# Mutating an antibody Fv against a YCII-related protein

The target is a YCII-related domain-containing protein from Phycisphaerae.

Target sequence: MPQFICFLEPSRPDLPENPSASETSAIDAHFAYYQKLLDKGSLHLAGRTHEPPYVGIMIYEAPTKEDAISIAAQDPAITKGVLKARVQVFQTALKQGD

Starting Fv, numbered sequentially along each chain: VH: DVQLQESGPSLVKPSQTLSLTCSVTGDSITKGFWSWIRKFPGNRLEYMGYVFSNGKTNYNPSLKSRISITRDTSKNQYYLDLNSVTTEDTATYYCANGFFHYWGQGTLVTVSA VL: DIVLTQSPATLSVTPGNSVSLSCRASQSVGRFLHWYQQKSHESPRLLIKFASTRLSGIPSRFSGSGSGTDFTLSINSVETEDFGMYFCQQDLYDPDTFGGGTKLEIK

The predicted pose of the binder on its target:
């Protein structure tokens, strides 16, 4: 199944350091959303930077790029405008083995 | 192979709590997600909720005030509690795993006075 | 909630003939639509994932098609072991939802 990378950026630069209550709630829902994808086997890796520039990444599978975009569009952080998403086709070149 | 088996009472009185156990063998419940699904008379299926690998839960909003899903990783079991049942909760209850690839055999629970 | 409408509710067929089962979603679910079979006294079995991907061990007479809102499960040359209930399920939107089912029965 094809792989994709989603780049996630805060909609405002100060968000990771000073989130509002509604933004915190959206980020909690966002984490739960990707936990479901991980447990279903679609999500391979998720992470973020802990210093500016703040960027999150998700590496995941979907049948097509259109489907990968639909997955990102259903992320609560995207639907509430807390994060912005950009989805690209991805190919793993090297990975540490288990 | 992964095997799931439901256990619990087959008869529950209205207003009581329906409590079921899913016993899992062949894999750890700390991997993937583990769900409860029910099938009403007339063959309608309803997704009830699940517990994630990290122990957090997600519930169908239609049940949110009444449902609790918990687990005991040392016994490799997870549980369903459905509060304040009525006759409309009469159904066959299934536990299921993964992408619903592995299902238990189902257990019929009748709610009647 | 996403409503999945399956039609027909009951489909009578003579073994050897081909059939198509319909599932329509209340809004687009992309390819996040999956098909299950449940025979009498058995648990559901996943047949097709992502609209058209047959699981290992599922006979090639089963095939799925569609995307968005309109989906079809096709069974070419129905065999006696194929009779039972068929359900579609979507998992793009929370909560996951199932269709009402199509009963495939012998004519």
């Amino acid at each position: 199944m094809p792989q994709f990378i989603c780049f996630l950026e805060p909609s405002r630069p100060d968000l990771p350091e000073n989130p509002s209550a509604s933004e915190t709630s959206a980020i909690d829902a966002h984490f739960a959303y990707y936990q479901k994808l991980l447990d279903k086997g679609s999500l391979h890796l998720a992470g973020r930077t802990h210093e500016p520039p703040y960027v999150g990444i998700m590496i995941y599978e979907a049948p097509t790029k259109e489907d990968a975009i639909s997955i990102a569009a259903q992320d609560p952080a995207i639907t509430k405008g807390v994060l912005k998403a950009r989805v690209q086709v991805f190919q793993t070149a090297l990975k540490q083995g288990d | 192979d992964v095997q799931l088996q439901e256990s619990g009472p087959s008869l529950v009185k209205p207003s009581q709590t329906l409590s079921l156990t899913c016993s899992v063998t062949g894999d750890s419940i700390t991997k993937g997600f583990w769900s409860w699904i029910r099938k009403f008379p007339g063959n309608r299926l309803e997704y009830m909720g699940y517990v994630f690998s990290n122990g957090k839960t997600n519930y169908n909003p239609s049940l949110k005030s009444r449902i609790s899903i918990t687990r005991d990783t040392s016994k490799n079991q997870y549980y369903l509690d459905l509060n304040s049942v009525t006759t409309e909760d009469t159904a066959t209850y299934y536990c299921a795993n993964g992408f619903f690839h592995y299902w238990g055999q189902g257990t019929l629970v009748t709610v009647s006075a | 909630d996403i409503v999945l409408t399956q039609s027909p509710a009951t489909l009578s067929v003579t073994p050897g003939n081909s059939v198509s089962l319909s599932c329509r979603a209340s809004q687009s679910v992309g390819r996040f639509l999956h098909w299950y079979q449940q025979k009498s006294h058995e648990s559901p079995r996943l047949l097709i994932k992502f609209a058209s991907t047959r699981l290992s061990g599922i006979p090639s007479r089963f095939s799925g098609s569609g995307s968005g809102t309109d989906f079809t499960l096709s069974i070419n040359s129905v065999e006696t072991e194929d009779f039972g209930m068929y359900f579609c399920q979507q998992d793009l939107y929370d909560p996951d939802t199932f269709g009402g089912g199509t009963k495939l029965e012998i004519k």

Every structure and binding outcome here comes from calculation rather than experiment.

## Heavy Leu33 and light Glu96

The first mutant has leucine in place of heavy Phe33, which rests against target Asp39 and Lys40, and glutamate in place of light Asp96, which forms a salt bridge with target Lys36.

Predicted binding is greatly improved, and this becomes the working design. Leu33 lies against target Lys36 and Asp39, while Glu96 bridges to both Lys36 and Lys40. Glutamate's longer reach probably helps, though neither mutation is tested alone.

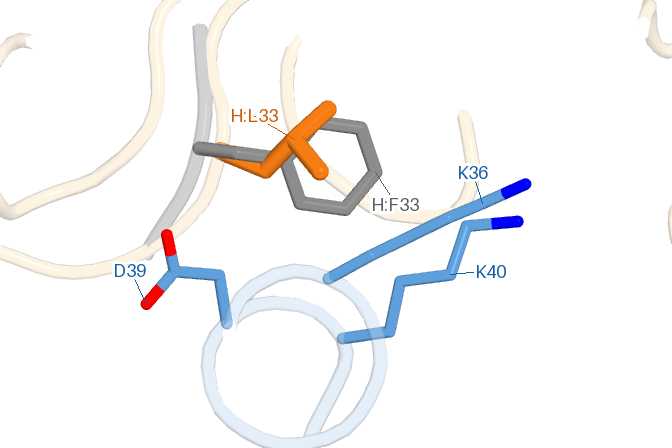
Leucine (orange) in place of heavy Phe33 (gray), beside target Lys36, Asp39 and Lys40 (blue). Throughout, dashed lines are the polar contacts of just the one model drawn; a bond that most other predictions lack is treated as absent in the text.

## Heavy Asp30 and Gly53, light Tyr31 and Asn91

The heavy chain takes aspartate in place of Thr30, which has no steady contact, and glycine in place of Ser53, which hydrogen-bonds to target Gln35 and Asp39. Tyrosine replaces light Arg31, which touches target Pro63 and Asp67, and asparagine replaces light Asp91, which pairs with target Lys40.

The calculation strongly disfavors this mutant and finds no reliable binding position. Losing the serine hydroxyl and a salt bridge could both contribute.

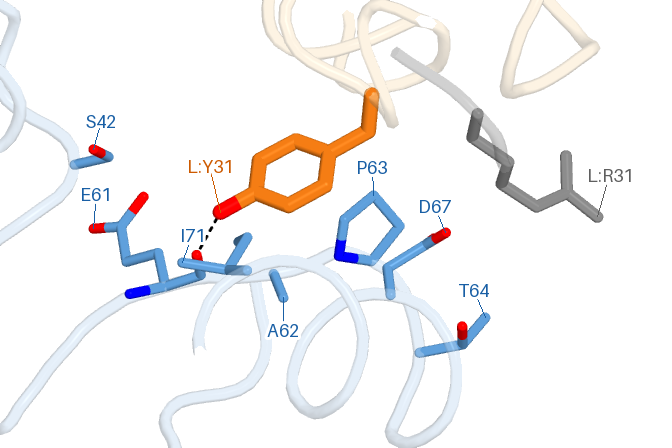
Tyrosine in place of light Arg31, near target Pro63, Asp67 and Ile71.

## Heavy Tyr99, light Tyr31, Gln92 and Arg93

Tyrosines replace heavy Phe99, against target Lys40, and light Arg31, against target Pro63 and Asp67. Glutamine replaces light Leu92, which touches target Ser70 and Gln74, and arginine replaces light Tyr93, also on Gln74.

Predicted binding is reduced. Tyr99 still meets target Lys40, and Gln92 and Arg93 hydrogen-bond to target Gln74. Tyr31 spreads onto target Ala62 and Ile71 but loses the backbone hydrogen bond to Asp67. That loss, with shifted packing elsewhere, may outweigh the gains.

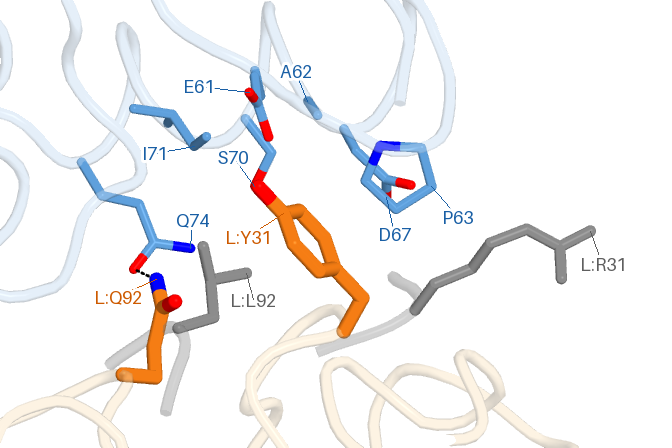
Light-chain mutations to Tyr31 and Gln92, near target Pro63, Asp67 and Gln74.

## Light Tyr31 and Trp92

Tyrosine again replaces light Arg31, now with tryptophan in place of light Leu92, the neighbor of target Ser70 and Gln74.

This is a poorer predicted binder. Trp92 trades target Ser70 for Ile71, Tyr31 again lacks the backbone bond, and light Phe32 and Phe50 lose target Asp67 and Pro63, respectively. The added rings may displace their neighbors.

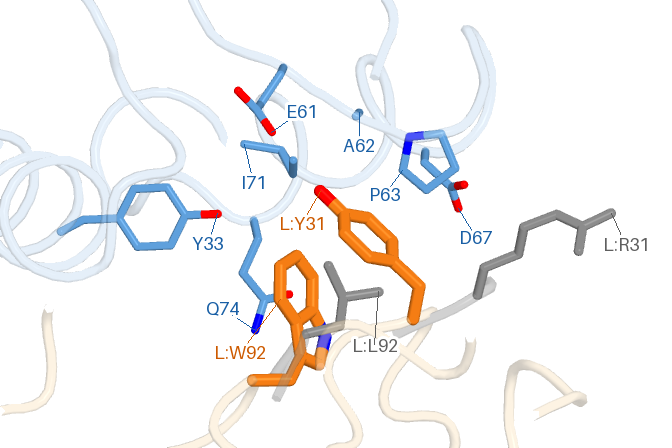
Light-chain mutations to Tyr31 and Trp92, near target Asp67, Ile71 and Gln74.

## Heavy Phe33 and Asp98

Phenylalanine returns in place of heavy Leu33, which contacts target Lys36 and Asp39. Aspartate replaces heavy Gly98, which grazes target Lys40.

Predicted binding is sharply reduced, with no dependable model of the complex. The starting design accommodates Phe33, so suspicion falls on Asp98, where a side chain may not fit.

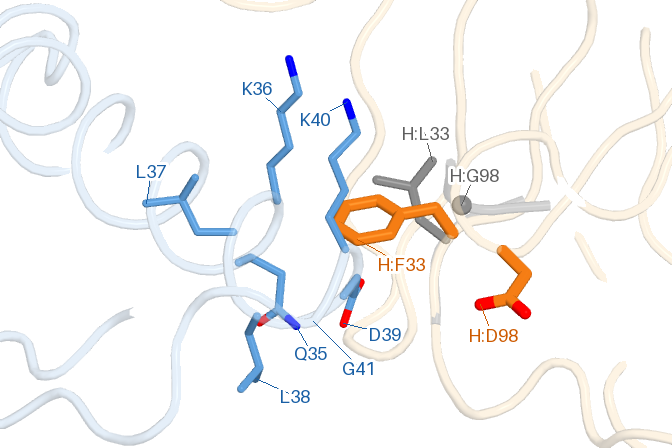
Heavy-chain mutations to Phe33 and Asp98, overlaid on the earlier pose near target Lys36, Asp39 and Lys40.

## Heavy Asp99, light Ser93, Gln94 and Gln96

Aspartate replaces heavy Phe99, beside target Lys40, and serine replaces light Tyr93, beside target Gln74. Glutamines replace light Asp94 and Glu96, which between them bridge to target Lys36 and Lys40.

The set is predicted to diminish binding greatly, and its placement is uncertain. Neutral glutamine cannot form salt bridges, a likely cost opposite these lysines.

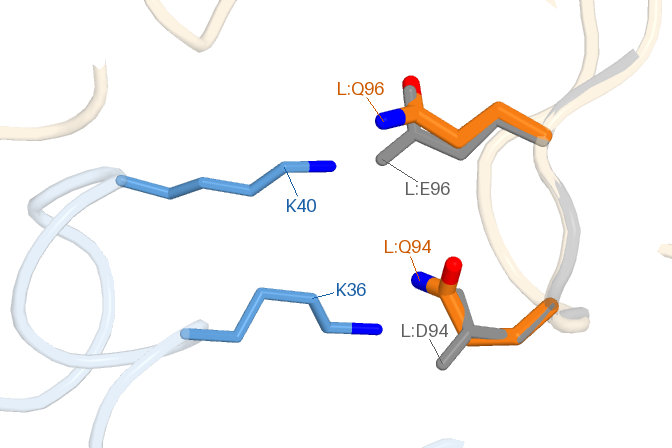
Glutamines in place of light Asp94 and Glu96, with target Lys36 and Lys40.

## Light Ser31, Gln53, Val55 and Gln93

The light chain takes serine in place of Arg31, on target Pro63 and Asp67, and glutamine in place of Tyr93, on target Gln74. Glutamine also replaces light Thr53 and valine replaces light Leu55, neither a steady contact.

The calculation favors this mutant, and all four mutations join the working design. Ser31 keeps target Pro63 and the backbone bond to Asp67, and adds a side-chain hydrogen bond to that aspartate. Gln93 still touches target Gln74, Gln53 brushes target Met1, and Val55 makes no steady contact. The new hydrogen bond is a plausible, unisolated contributor.

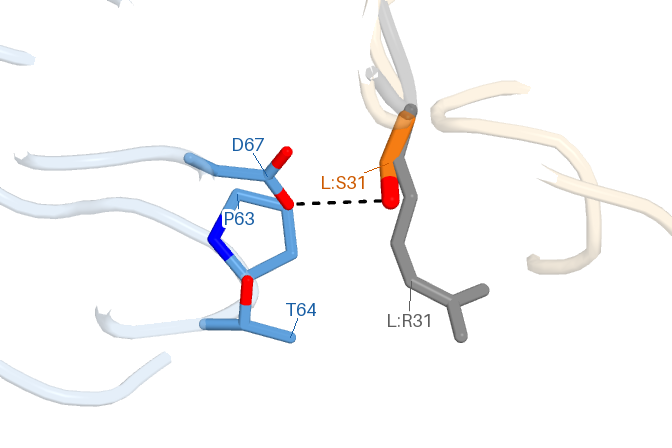
Serine in place of light Arg31, with target Pro63, Thr64 and Asp67.

## Heavy Tyr52 and light Pro31

Next comes tyrosine in place of heavy Phe52, which lies against target Gln35 and Lys36, and proline in place of light Ser31, the partner of target Asp67.

The result is a much poorer predicted binder. Tyr52 keeps the same neighbors, but Pro31 merely touches target Asp67. Proline has neither a hydroxyl nor a backbone NH to donate a hydrogen bond, which may explain the drop.

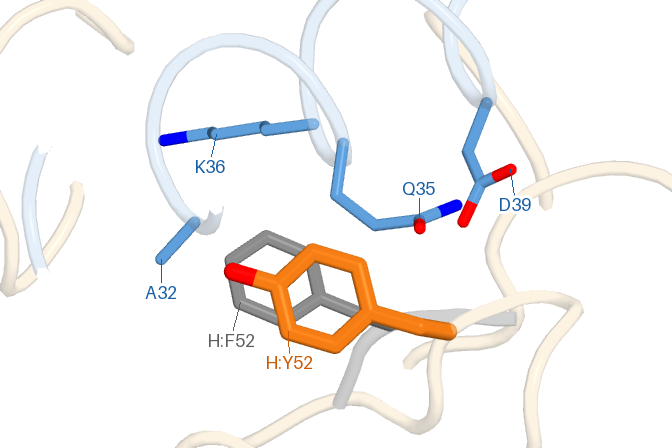
Tyrosine in place of heavy Phe52, near target Gln35 and Lys36.

## Heavy Tyr53 and light Asn93

Tyrosine replaces heavy Ser53, hydrogen-bonded to target Gln35 and Asp39, and asparagine replaces light Gln93, against target Gln74.

This pair is strongly disfavored by the calculation, which yields no trustworthy arrangement. Tyrosine probably holds its hydroxyl too far out to reproduce serine's bonds.

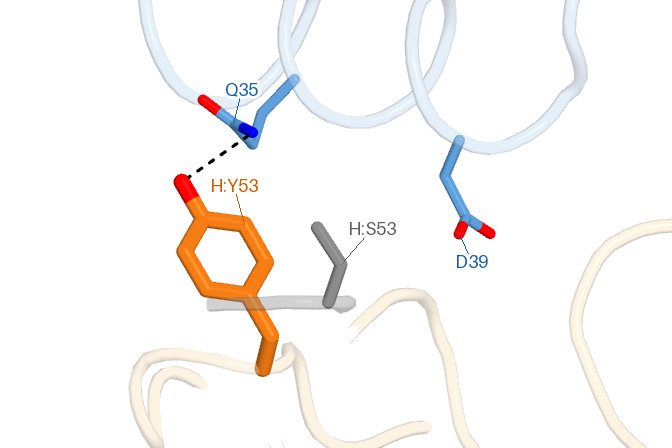
Tyrosine in place of heavy Ser53, with target Gln35 and Asp39.

## Heavy Asp50 and Glu52

This mutant has aspartate in place of heavy Tyr50 and glutamate in place of heavy Phe52. Both original rings press against target Lys36.

Predicted binding is greatly reduced. Asp50 gains a salt bridge to target Lys36, but Glu52 brings negative charge close to target Asp39. Repulsion and lost aromatic packing likely outweigh another bridge to an already paired lysine.

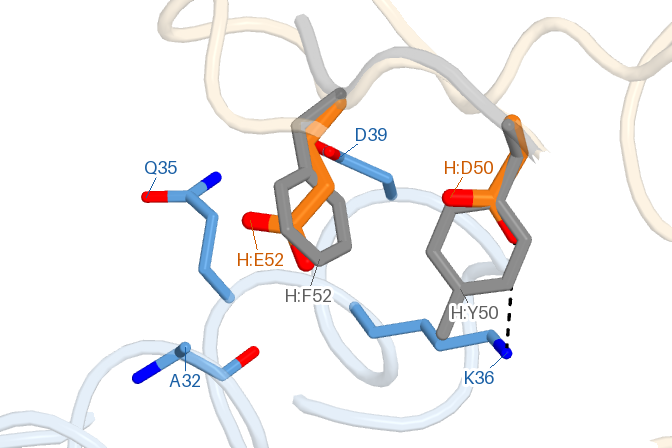
Heavy-chain mutations to Asp50 and Glu52, near target Gln35, Lys36 and Asp39.

## Heavy Gly53 and light Tyr31

Glycine replaces heavy Ser53, which bonds to target Gln35 and Asp39, and tyrosine replaces light Ser31, which bonds to target Asp67.

Together they are predicted to diminish binding severely, leaving the contacts unresolved. Removing a short hydrogen-bonding side chain from each chain may loosen both ends of the interface.

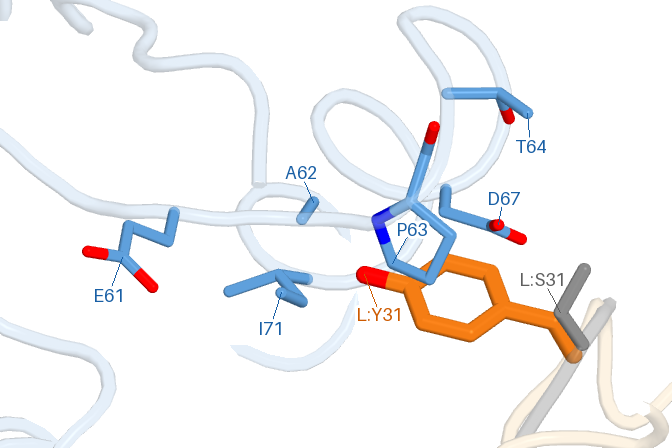
Tyrosine in place of light Ser31, overlaid on the earlier pose near target Pro63 and Asp67.

## Heavy Asp32, His50, Thr53 and Ser54

Aspartate replaces heavy Gly32, which skims target Asp39, and histidine replaces heavy Tyr50, on target Lys36. Threonine and serine replace heavy Ser53 and Asn54, both hydrogen-bonded to target Gln35.

The calculation strongly disfavors the combination and cannot place it reliably. Asp32 may repel target Asp39, but the four effects cannot be separated.

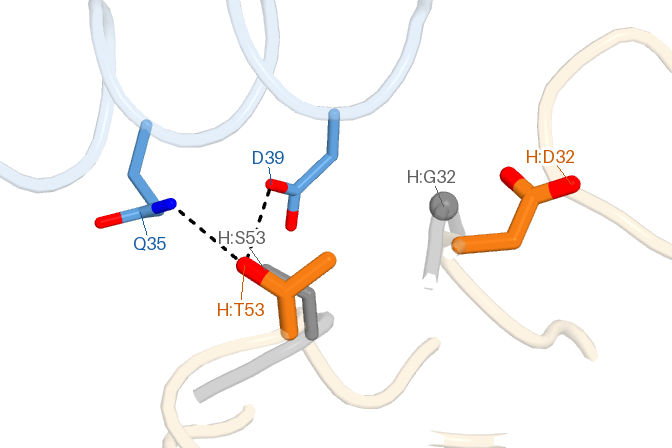
Heavy-chain mutations to Asp32 and Thr53, with target Gln35 and Asp39.

## Light Arg31 and Met32

Arginine returns in place of light Ser31, beside target Pro63 and Asp67. Methionine replaces light Phe32, which covers target Asp67 and Ile71.

Predicted binding is reduced. Met32 keeps those contacts and adds target Pro63, while Arg31 retains the backbone bond to target Asp67 but loses the side-chain one. This fits a role for serine's hydroxyl, although losing the ring may also matter.

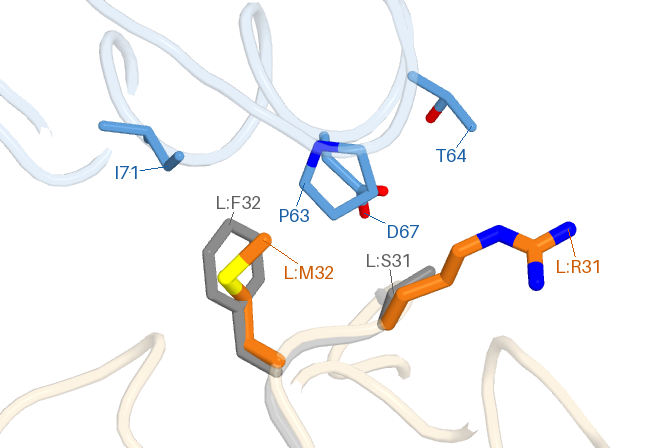
Light-chain mutations to Arg31 and Met32, near target Pro63, Asp67 and Ile71.

## Heavy Glu33 and Lys53, light Lys30 and Asp96

Glutamate and lysine replace heavy Leu33 and Ser53, both touching target Asp39. Lysine replaces light Gly30, which grazes target Asp67, and aspartate replaces light Glu96, the partner of target Lys36 and Lys40.

This is a far poorer predicted binder, with no settled orientation. Plausible costs include an acid beside target Asp39, the missing serine and a shorter reach toward target Lys40.

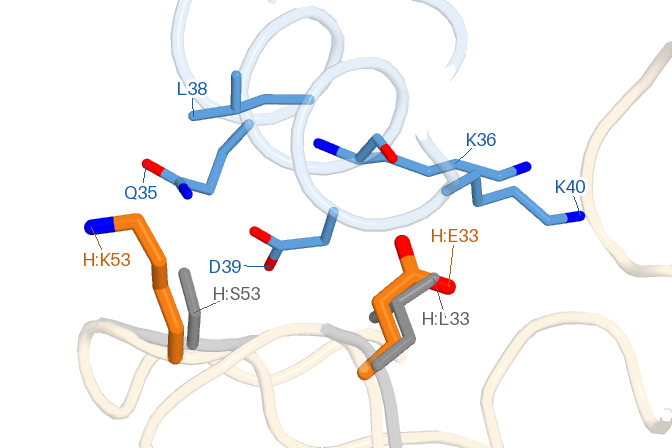
Heavy-chain mutations to Glu33 and Lys53, overlaid on the earlier pose near target Gln35, Lys36 and Asp39.

## Heavy Glu99 and Leu100

Here glutamate stands in place of heavy Phe99, by now only brushing target Lys40, and leucine in place of heavy Phe100, which has no steady contact.

The pair is predicted to boost binding and enters the working design. Glu99 rests against target Lys40 without a salt bridge, and Leu100 stays out of steady contact. Heavy Gly98 gains a backbone hydrogen bond to target Lys40 and light Gln93 bonds to target Gln74, while heavy Asn54 loses its packing against target Gln35. Complementary charge or a resettled loop could be responsible.

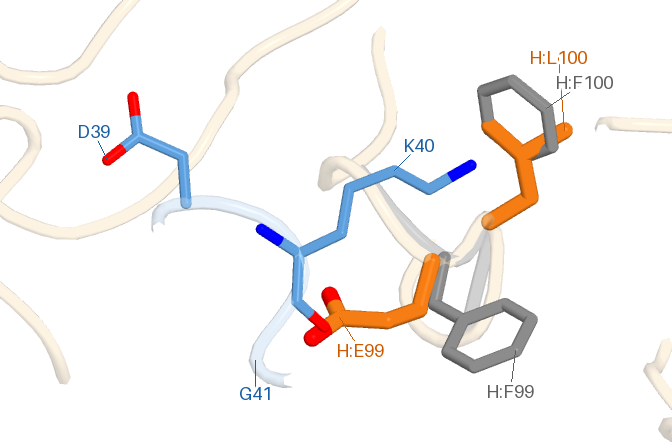
Heavy-chain mutations to Glu99 and Leu100, with target Asp39, Lys40 and Gly41.

## The resulting design

The best design carries heavy Leu33, Glu99 and Leu100 with light Ser31, Gln53, Val55, Gln93 and Glu96. It is a far better predicted binder than the start, with a confidently modelled interface.

Final sequence: VH: DVQLQESGPSLVKPSQTLSLTCSVTGDSITKGLWSWIRKFPGNRLEYMGYVFSNGKTNYNPSLKSRISITRDTSKNQYYLDLNSVTTEDTATYYCANGELHYWGQGTLVTVSA VL: DIVLTQSPATLSVTPGNSVSLSCRASQSVGSFLHWYQQKSHESPRLLIKFASQRVSGIPSRFSGSGSGTDFTLSINSVETEDFGMYFCQQDLQDPETFGGGTKLEIK

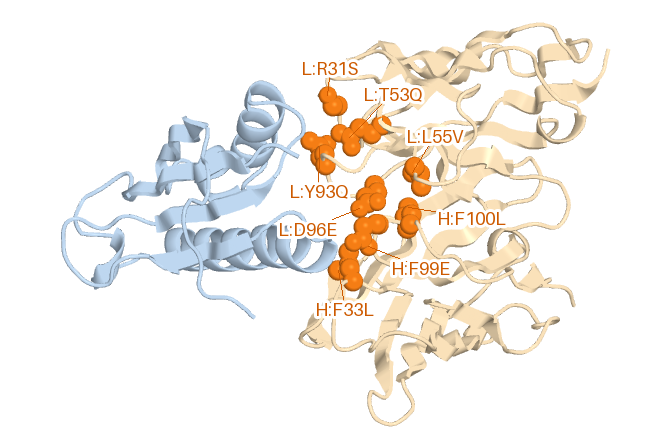
The final complex, with the target pale blue, the binder pale orange and mutated side chains as orange spheres.

## What this target wants

The predictions favor surrounding target Lys36 and Lys40 with both charge and packing. Acids at light 91, 94 and 96 supply salt bridges, with glutamate at 96 reaching both lysines. Heavy Leu33, Tyr50 and Phe52 supply nonpolar surface, while heavy Gly98 and Glu99 close around target Lys40.

They also favor small hydrogen-bond donors at the target's aspartates: heavy Ser53 for Asp39 and light Ser31 for Asp67. Light Phe32, Phe50 and Leu92 add packing, and light Gln93 offers an amide to target Gln74.

The calculation disfavors mutants that replace heavy Ser53, put tyrosine or proline at light 31, neutralize the light-chain acids, or put acids at heavy 32, 33, 50, 52 or 98. Every mutant combines several mutations, so these preferences remain inferences about individual positions.